# Side-chain substitutions in a minibinder against dihydrofolate reductase

The starting design was a 76-residue minibinder modelled against dihydrofolate reductase from Periweissella. All structures and effects on binding described here were computed predictions, not measurements.

Target sequence: MIKLIWAEAHNHVIADKGDIPWKLPADQQFFKQLTLNHPIVFGRNTLLSFRGRPLPKRTNIVLSHDTKLEVPAGFTLMHSIEEVMAFAKAQNDDLYVIGGKGIYQSFMPYADELIVTEIDADISGDTQMDAIDLDTWQVVNRVVGTVDEKNIYPHIFKTYQRK

Starting binder sequence: QLSEEDREELLGILADKEPSDDFYEVQDETFEAFKKFFPGVDEDDAAEKFEDFIIDNYDPFWDKFGSKVLEWRPYQ

The predicted pose of the binder on its target:
Amino acid sequence: MIKLIWAEAHNHVIADKGDIPWKLPADQQFFKQLTLNHPIVFGRNTLLSFRGRPLPKRTNIVLSHDTKLEVPAGFTLMHSIEEVMAFAKAQNDDLYVIGGKGIYQSFMPYADELIVTEIDADISGDTQMDAIDLDTWQVVNRVVGTVDEKNIYPHIFKTYQRK
Amino acid sequence: QLSEEDREELLGILADKEPSDDFYEVQDETFEAFKKFFPGVDEDDAAEKFEDFIIDNYDPFWDKFGSKVLEWRPYQ
């Protein structure tokens, strides 16, 4: 399956100046649990935030049209969505699309699931996802996250599937 | 999981660091120390355990380095 995973605050904010603008370690744990031992795909701008350090126990796939792009050890460069999807199919595995916004938009037509952490907070940011089209997508699972000393924002983990 | 004493030893590395220090160098130093508690574990398995360590001990890292600790889930 092709799965898009992101977290967003109010107004669909996902980032500010290339960083996630909130502290929510429960979401990082959720992300790790879902993506561990699966291929992950992301764009060149997201690659820059890795600073040469691939996520362990995941196949780290960079999608870029730039045939001259060099990627650090531990990353795999691919040049088309078709190539990435063929790789995941050959492995008989789920593919996780982890960003950024342009990569989410490119994979949206092929996505089977959207896995969205909704953070109930007003947080300023410069990057916003488009609203999910509820004529196309339906919620099939909701898990209310625990608010505690380390996780101060109310949050819900939602899974969407195509109608 | 590390013992509480081992956890406090590792987090003691942060006590000598300043917010102006390079977070990536601090992360590398902490990871090298972390690996010594898991002898015989391969690099990829140790890195995965270290990912849990960062998540479980988020506040000490965040208090010193802020949002840079989020690089284990990069978003655009």

The binder's third helix presented Asp45, Glu48, Glu51, Asp52 and Asp59 to a basic surface formed by target Lys23, Lys32, Lys57 and Arg58. Its second helix met target Arg51 and Arg53, while its C-terminal loop reached target Trp6, Ile20, Asp27, Phe31 and Phe50. This design served as the first lead.

## Trial 1. Asp28 to Tyr

Asp28, in the binder's second helix, formed a salt bridge with target Arg53. With Tyr in its place, the binder was predicted to rank alongside the starting design, which remained the lead. The tyrosine only grazed Arg53, suggesting that the salt bridge was dispensable.

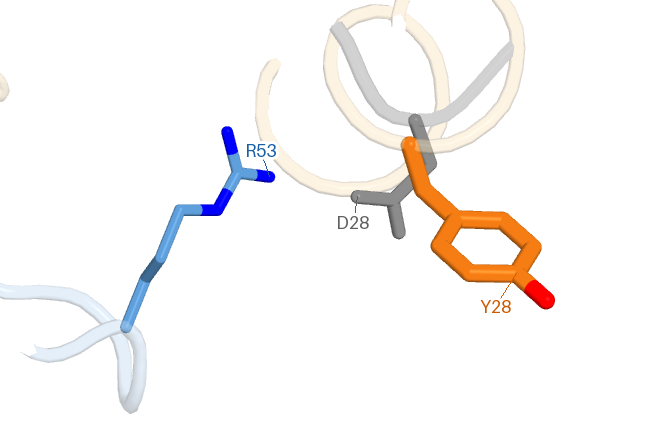
Binder Asp28 to Tyr beside target Arg53, with the old side chain in gray, the new one in orange and the target residue in blue. Throughout, dashed lines are the polar contacts of just the one model drawn; the text goes by what most predictions agree on, which may be fewer bonds.

## Trial 2. Tyr58 to Leu

Tyr58, in the binder's third helix, lay against target Lys23, Pro25 and Gln28 and hydrogen-bonded to Gln28. When Leu was introduced, predicted binding improved, and the variant became the current lead.

Leucine kept the Lys23 and Pro25 contacts but released Gln28. Elsewhere, binder Asp52 gained a hydrogen bond to target Gln29, binder Tyr24 lost one to target Arg51, and the terminal loop exchanged several contacts. A compact aliphatic group may suit the proline ring and lysine stem, although the distant changes could also have contributed.

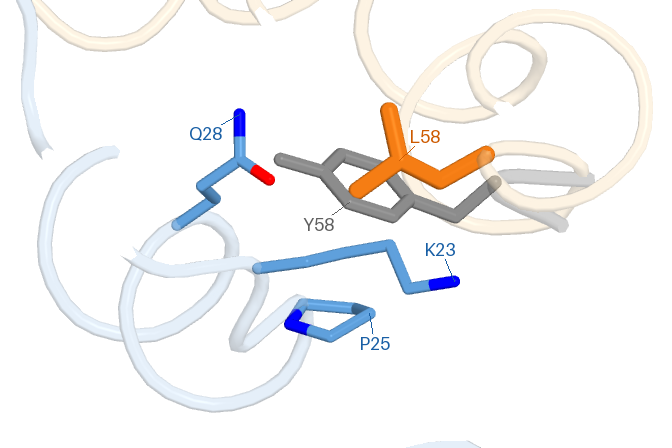
Binder Tyr58 to Leu with target Lys23, Pro25 and Gln28.

## Trial 3. Asp44 to Glu

Asp44, in the binder's third helix, touched target Lys57 and hydrogen-bonded to its backbone. Substitution with Glu left predicted affinity about the same and was not retained. Both interactions persisted, so the site apparently accommodated either length of acidic side chain.

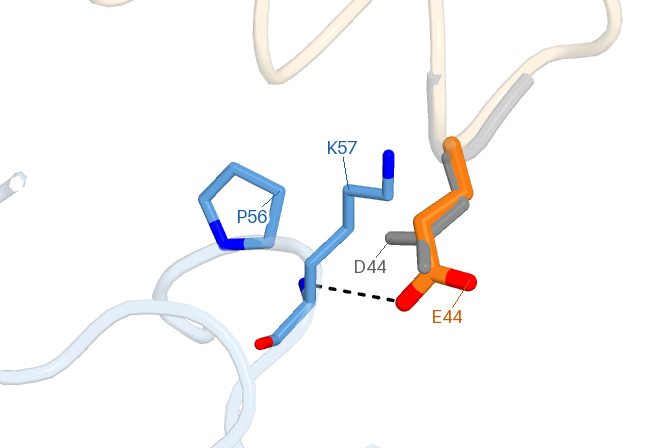
Binder Asp44 to Glu with target Pro56 and Lys57.

## Trial 4. Trp62 to Tyr

Trp62, late in the binder's third helix, rested against target Lys23. With Tyr there, the binder was predicted to rank level with the current lead, which was kept. Tyrosine preserved the contact, while binder Tyr75 shifted from target Gly18, Asp19 and Thr46 to target Phe31. Either aromatic ring seemed able to cover the lysine's hydrocarbon stem.

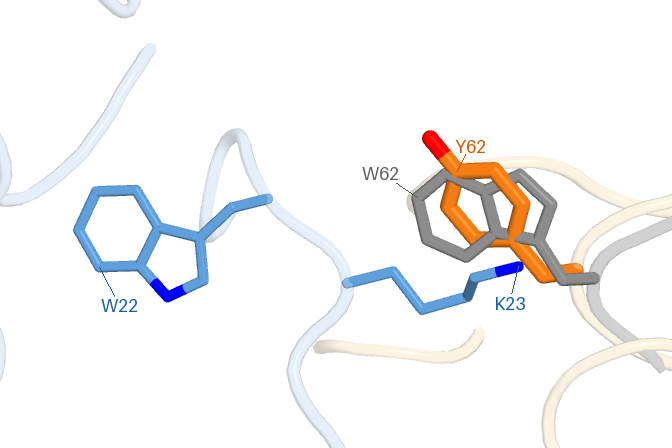
Binder Trp62 to Tyr with target Trp22 and Lys23.

## Trial 5. Glu71 to Val

Glu71, in the binder's terminal loop, made only marginal contact with target Ser49. When Val was introduced, the prediction was for better binding, and the substitution was carried forward.

Valine itself merely brushed target Leu55. However, binder Tyr75 gained contact with target Asn45 and a backbone hydrogen bond to target Ser49, and binder Gln76 reached target Tyr104, while binder Pro74 left target Ile98. The benefit was probably indirect, with the uncharged, branched residue favoring a different seating of the loop.

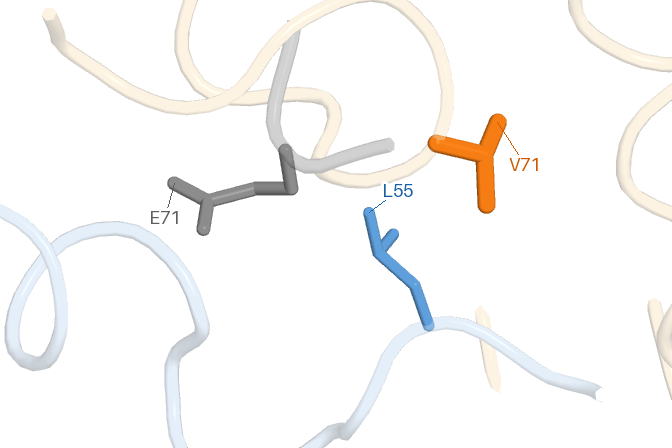
Binder Glu71 to Val near target Leu55, with the old binder overlaid on the new pose.

## Trial 6. Trp62 to Asp

In the current lead, binder Trp62 touched both Trp22 and Lys23 of the target. Substitution with Asp lowered predicted affinity and was discarded. Aspartate made no stable target contact, binder Leu58 came away from target Lys23 and Pro25, and binder Ser67 lost its hydrogen bond to target Asp19. Gains elsewhere did not compensate. Despite the nearby lysine, this position appeared to need a broad packing surface more than a negative charge.

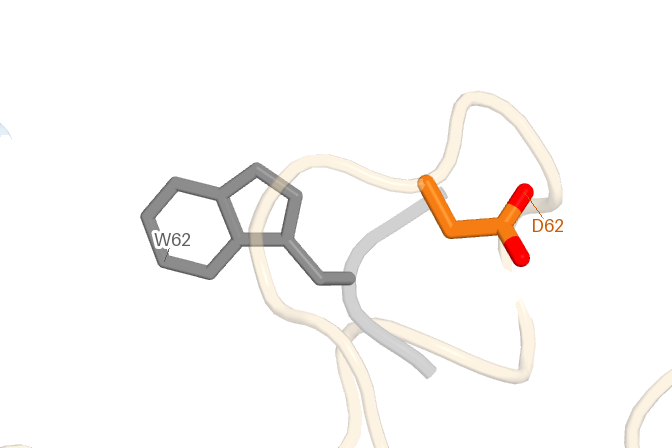
Binder Trp62 to Asp, with the old binder overlaid on the new pose and no target residue near enough to draw.

## Trial 7. Glu51 to Tyr and Leu58 to Tyr

In the binder's third helix, Glu51 touched target Lys32 and formed a salt bridge with target Arg58, while Leu58 contacted target Lys23 and Pro25. With Tyr at both positions, the binder was predicted to rank below the current lead, and neither substitution was kept.

Tyr51 traded its former partners for target Pro56, and Tyr58 regained the hydrogen bond to target Gln28. Binder Gln76 also lost contact with target Tyr104. The missing salt bridge and the reversal of trial 2 were both plausible causes, but their effects could not be separated.

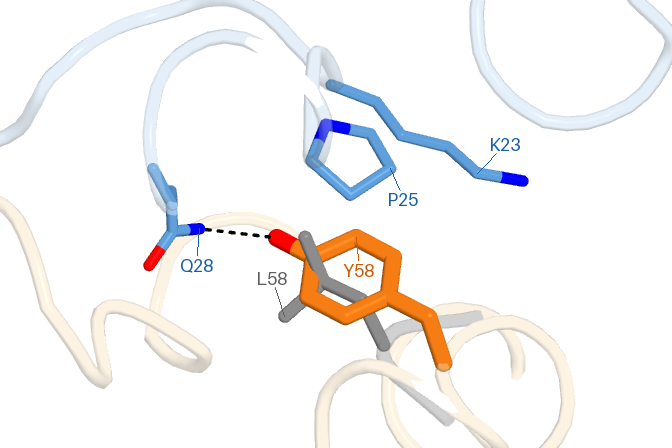
Binder Leu58 to Tyr with target Lys23, Pro25 and Gln28.

## Trial 8. Trp62 to Tyr

Binder Trp62, lying against target Trp22 and Lys23, was again replaced by Tyr, now with Val71 present. Once the substitution was introduced, predicted binding was essentially unchanged, and the current lead stood. Tyrosine retained only Lys23, which implied that the added reach to Trp22 mattered little.

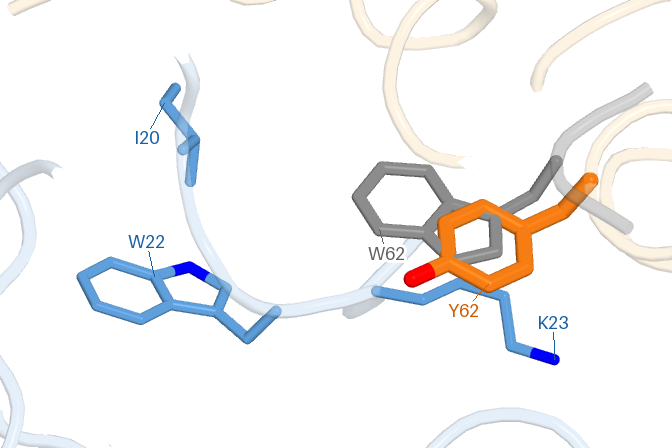
Binder Trp62 to Tyr with target Ile20, Trp22 and Lys23.

## Trial 9. Trp72 to Phe

Trp72, in the binder's terminal loop, only skimmed target Gln28. Substitution with Phe raised predicted affinity and gave a new lead. Phenylalanine settled against target Pro56, and binder Asp56 gained a hydrogen bond to target Gln29, although binder Arg73 lost its salt bridge with target Asp27. The smaller ring may have fitted more easily beside the nonpolar proline.

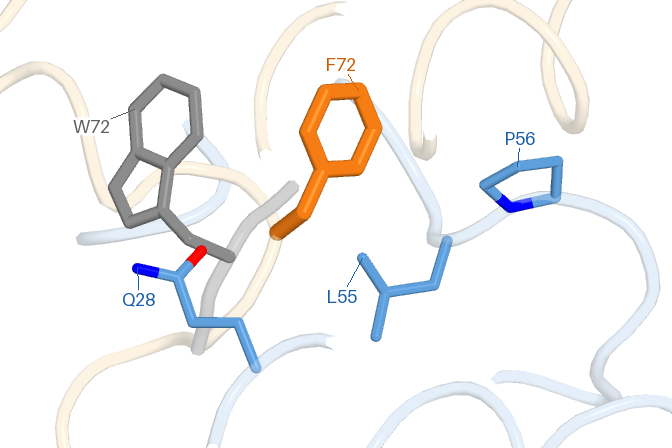
Binder Trp72 to Phe with target Gln28, Leu55 and Pro56.

## Trial 10. Tyr24 to His

Tyr24, in the binder's second helix, lay along target Arg51 and Arg53, with a backbone hydrogen bond to the latter. With His there, the binder was expected to rank alongside the current lead, so Tyr stayed. Histidine kept these interactions and added a hydrogen bond to Arg53. Either flat ring apparently served against the arginines, and the extra bond brought no evident benefit.

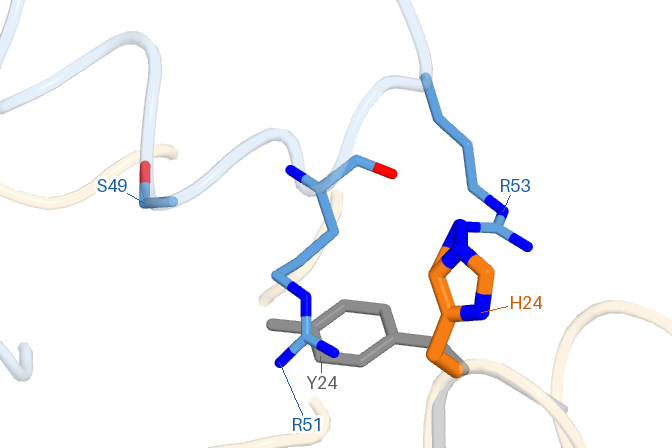
Binder Tyr24 to His with target Ser49, Arg51 and Arg53.

## Trial 11. Arg73 to Phe

Arg73, in the binder's terminal loop, hydrogen-bonded to the backbone of target Ile5 and contacted target Ile20, Gln28 and Phe31. When Phe was introduced, predicted binding was impaired, and the variant was dropped. The ring kept Gln28 and Phe31 but lost Ile5 and Ile20, and neighboring loop contacts rearranged. The pocket probably favored arginine's combination of a long aliphatic stem and a hydrogen-bond-donating tip.

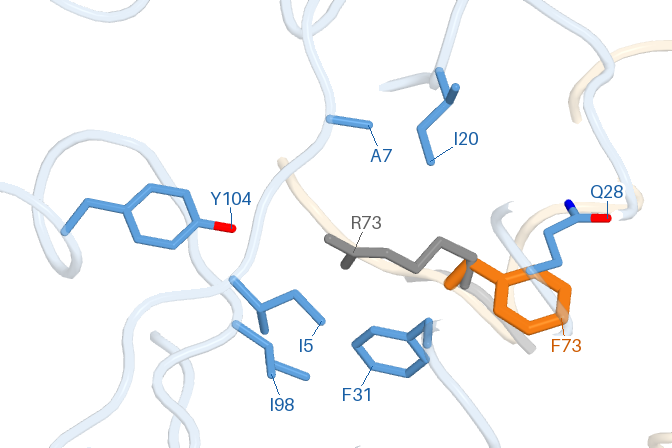
Binder Arg73 to Phe among target residues including Ile5, Ile20, Gln28 and Phe31.

## Trial 12. Arg73 to Glu

Binder Arg73, with the same contacts to target Ile5, Ile20, Gln28 and Phe31, was next replaced by Glu. This lowered predicted affinity sharply, and the current lead was kept. Of those partners, glutamate retained only Ile20. It made a backbone hydrogen bond to target Thr46 but sat close to target Asp19. Repulsion between the acids likely compounded the loss of pocket contacts.

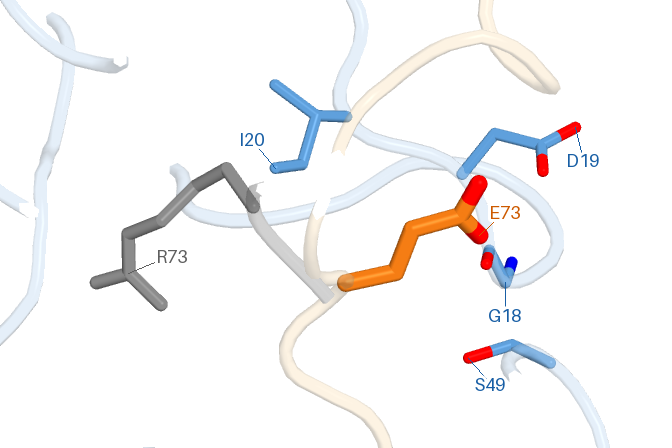
Binder Arg73 to Glu with target Gly18, Asp19, Ile20 and Ser49, the old binder overlaid on the new pose.

## Trial 13. Pro74 to Val

Pro74, in the binder's terminal loop, nestled against target Phe50 and Leu55. With Val in its place, the binder was predicted to rank far below the current lead and was set aside. Valine left that hydrophobic patch and made only glancing contact with target Gly18 and Ile98. Binder Phe72 and Arg73 also lost target Pro56 and Ile20, respectively. Since valine is nonpolar too, proline's constraint on the backbone was probably important in shaping the loop.

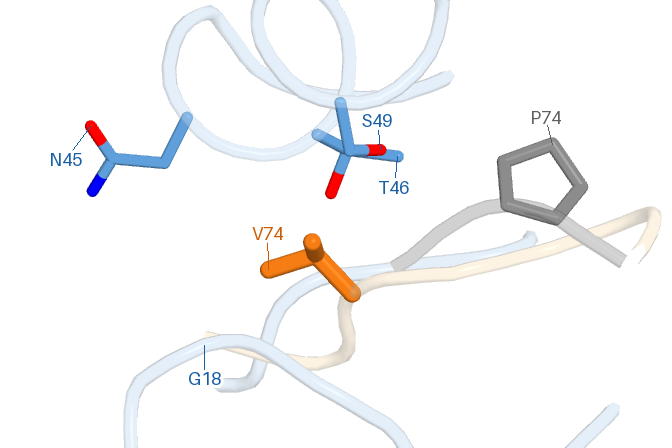
Binder Pro74 to Val with target Gly18, Asn45, Thr46 and Ser49, the old binder overlaid on the new pose.

## Trial 14. Tyr24 to His and Leu70 to Asn

Binder Tyr24 contacted target Arg51 and Arg53, and binder Leu70, in the terminal loop, touched target Ile20. When His24 and Asn70 were introduced together, predicted binding improved, and both were carried forward.

Histidine preserved the tyrosine's contacts. Asparagine hydrogen-bonded to target Gln28 and to the backbone of target Ile20 and Trp22. Binder Phe72 lost target Pro56, so that contact seemed inessential. Because His24 alone had been neutral in the same lead, the gain likely came from the amide of Asn70 pairing with polar groups that leucine could not satisfy, though Asn70 was never tested alone.

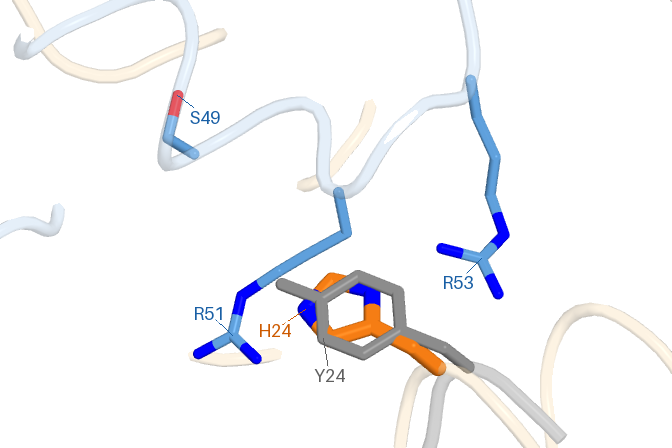
Binder Tyr24 to His beside target Ser49, Arg51 and Arg53.

## Trial 15. Asp59 to Trp

Asp59, in the binder's third helix, formed a salt bridge with target Lys23. Substitution with Trp reduced predicted affinity and was not retained. Tryptophan spread across target Lys23, Lys150 and Ile152 and hydrogen-bonded to the Lys150 backbone, while binder Asp44 lost its bond to the backbone of target Lys57. The broader contact apparently did not make up for the lost charge pair.

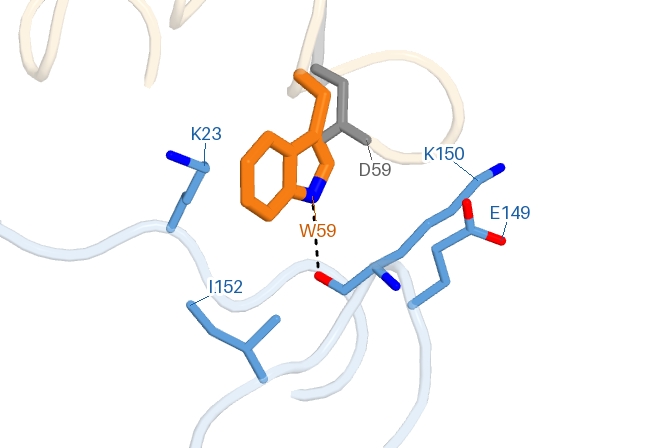
Binder Asp59 to Trp with target Lys23, Glu149, Lys150 and Ile152.

## Trial 16. Asp52 to Tyr and Gln76 to Phe

Asp52, in the binder's third helix, hydrogen-bonded to target Gln29 and formed a salt bridge with target Lys32. The binder's terminal Gln76 sat among target Trp6, Ile14, Ile20 and Tyr104, hydrogen-bonding to the backbone of target Ala7, Ile14 and Lys101. With Tyr52 and Phe76, the binder was predicted to rank far below the current lead, and both were discarded.

Each ring stayed against the same neighbors, but of the polar interactions only the main-chain bond to Lys101 survived. Binder His24 also detached from target Arg53. Losing the salt bridge and side-chain hydrogen bonds probably caused the decline, although neither substitution could be singled out.

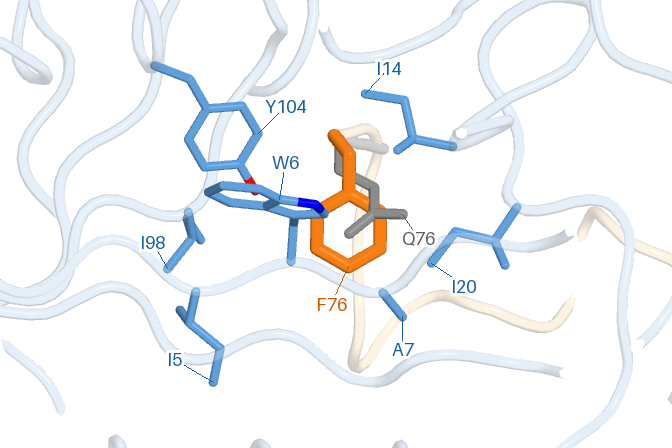
Binder Gln76 to Phe among target residues including Trp6, Ala7, Ile14, Ile20 and Tyr104.

## The final design

The best design overall came from trial 14 and carried Tyr24 to His, Tyr58 to Leu, Leu70 to Asn, Glu71 to Val and Trp72 to Phe. It was predicted to bind far better than the starting design, and its interface was modelled with confidence.

Final binder sequence: QLSEEDREELLGILADKEPSDDFHEVQDETFEAFKKFFPGVDEDDAAEKFEDFIIDNLDPFWDKFGSKVNVFRPYQ

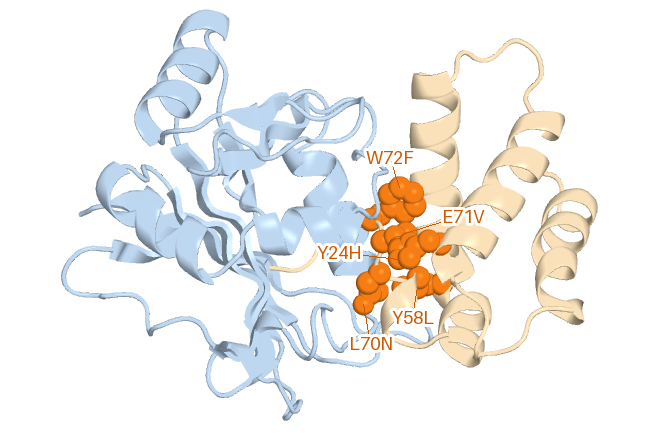
The final complex, with the target in pale blue, the binder in pale orange and the side chains that differ from the start as orange spheres.

## What the predictions favored

In the binder's terminal loop, the predictions favored Arg73 near target Ile20, Asp27 and Phe31, and Pro74 against target Phe50 and Leu55. They also preferred Val to Glu at position 71, Phe to Trp at 72 and, probably, a small hydrogen-bonding amide at 70. Binder Gln76 appeared well matched to the target backbone around it, though it was changed only as part of a pair.

Along the binder's third helix, they favored acidic residues facing the target's basic surface, most clearly at position 59 and less certainly at 51 and 52. Beside target Lys23, they preferred a compact hydrophobic residue at binder position 58 and an aromatic ring at 62. Binder positions 24, 28 and 44 tolerated the substitutions tried.

The changes to avoid in the binder were an acid at position 62 or 73, Phe at 73, loss of the proline at 74, and aromatic replacement of the salt-bridging acids in the middle and later parts of the third helix.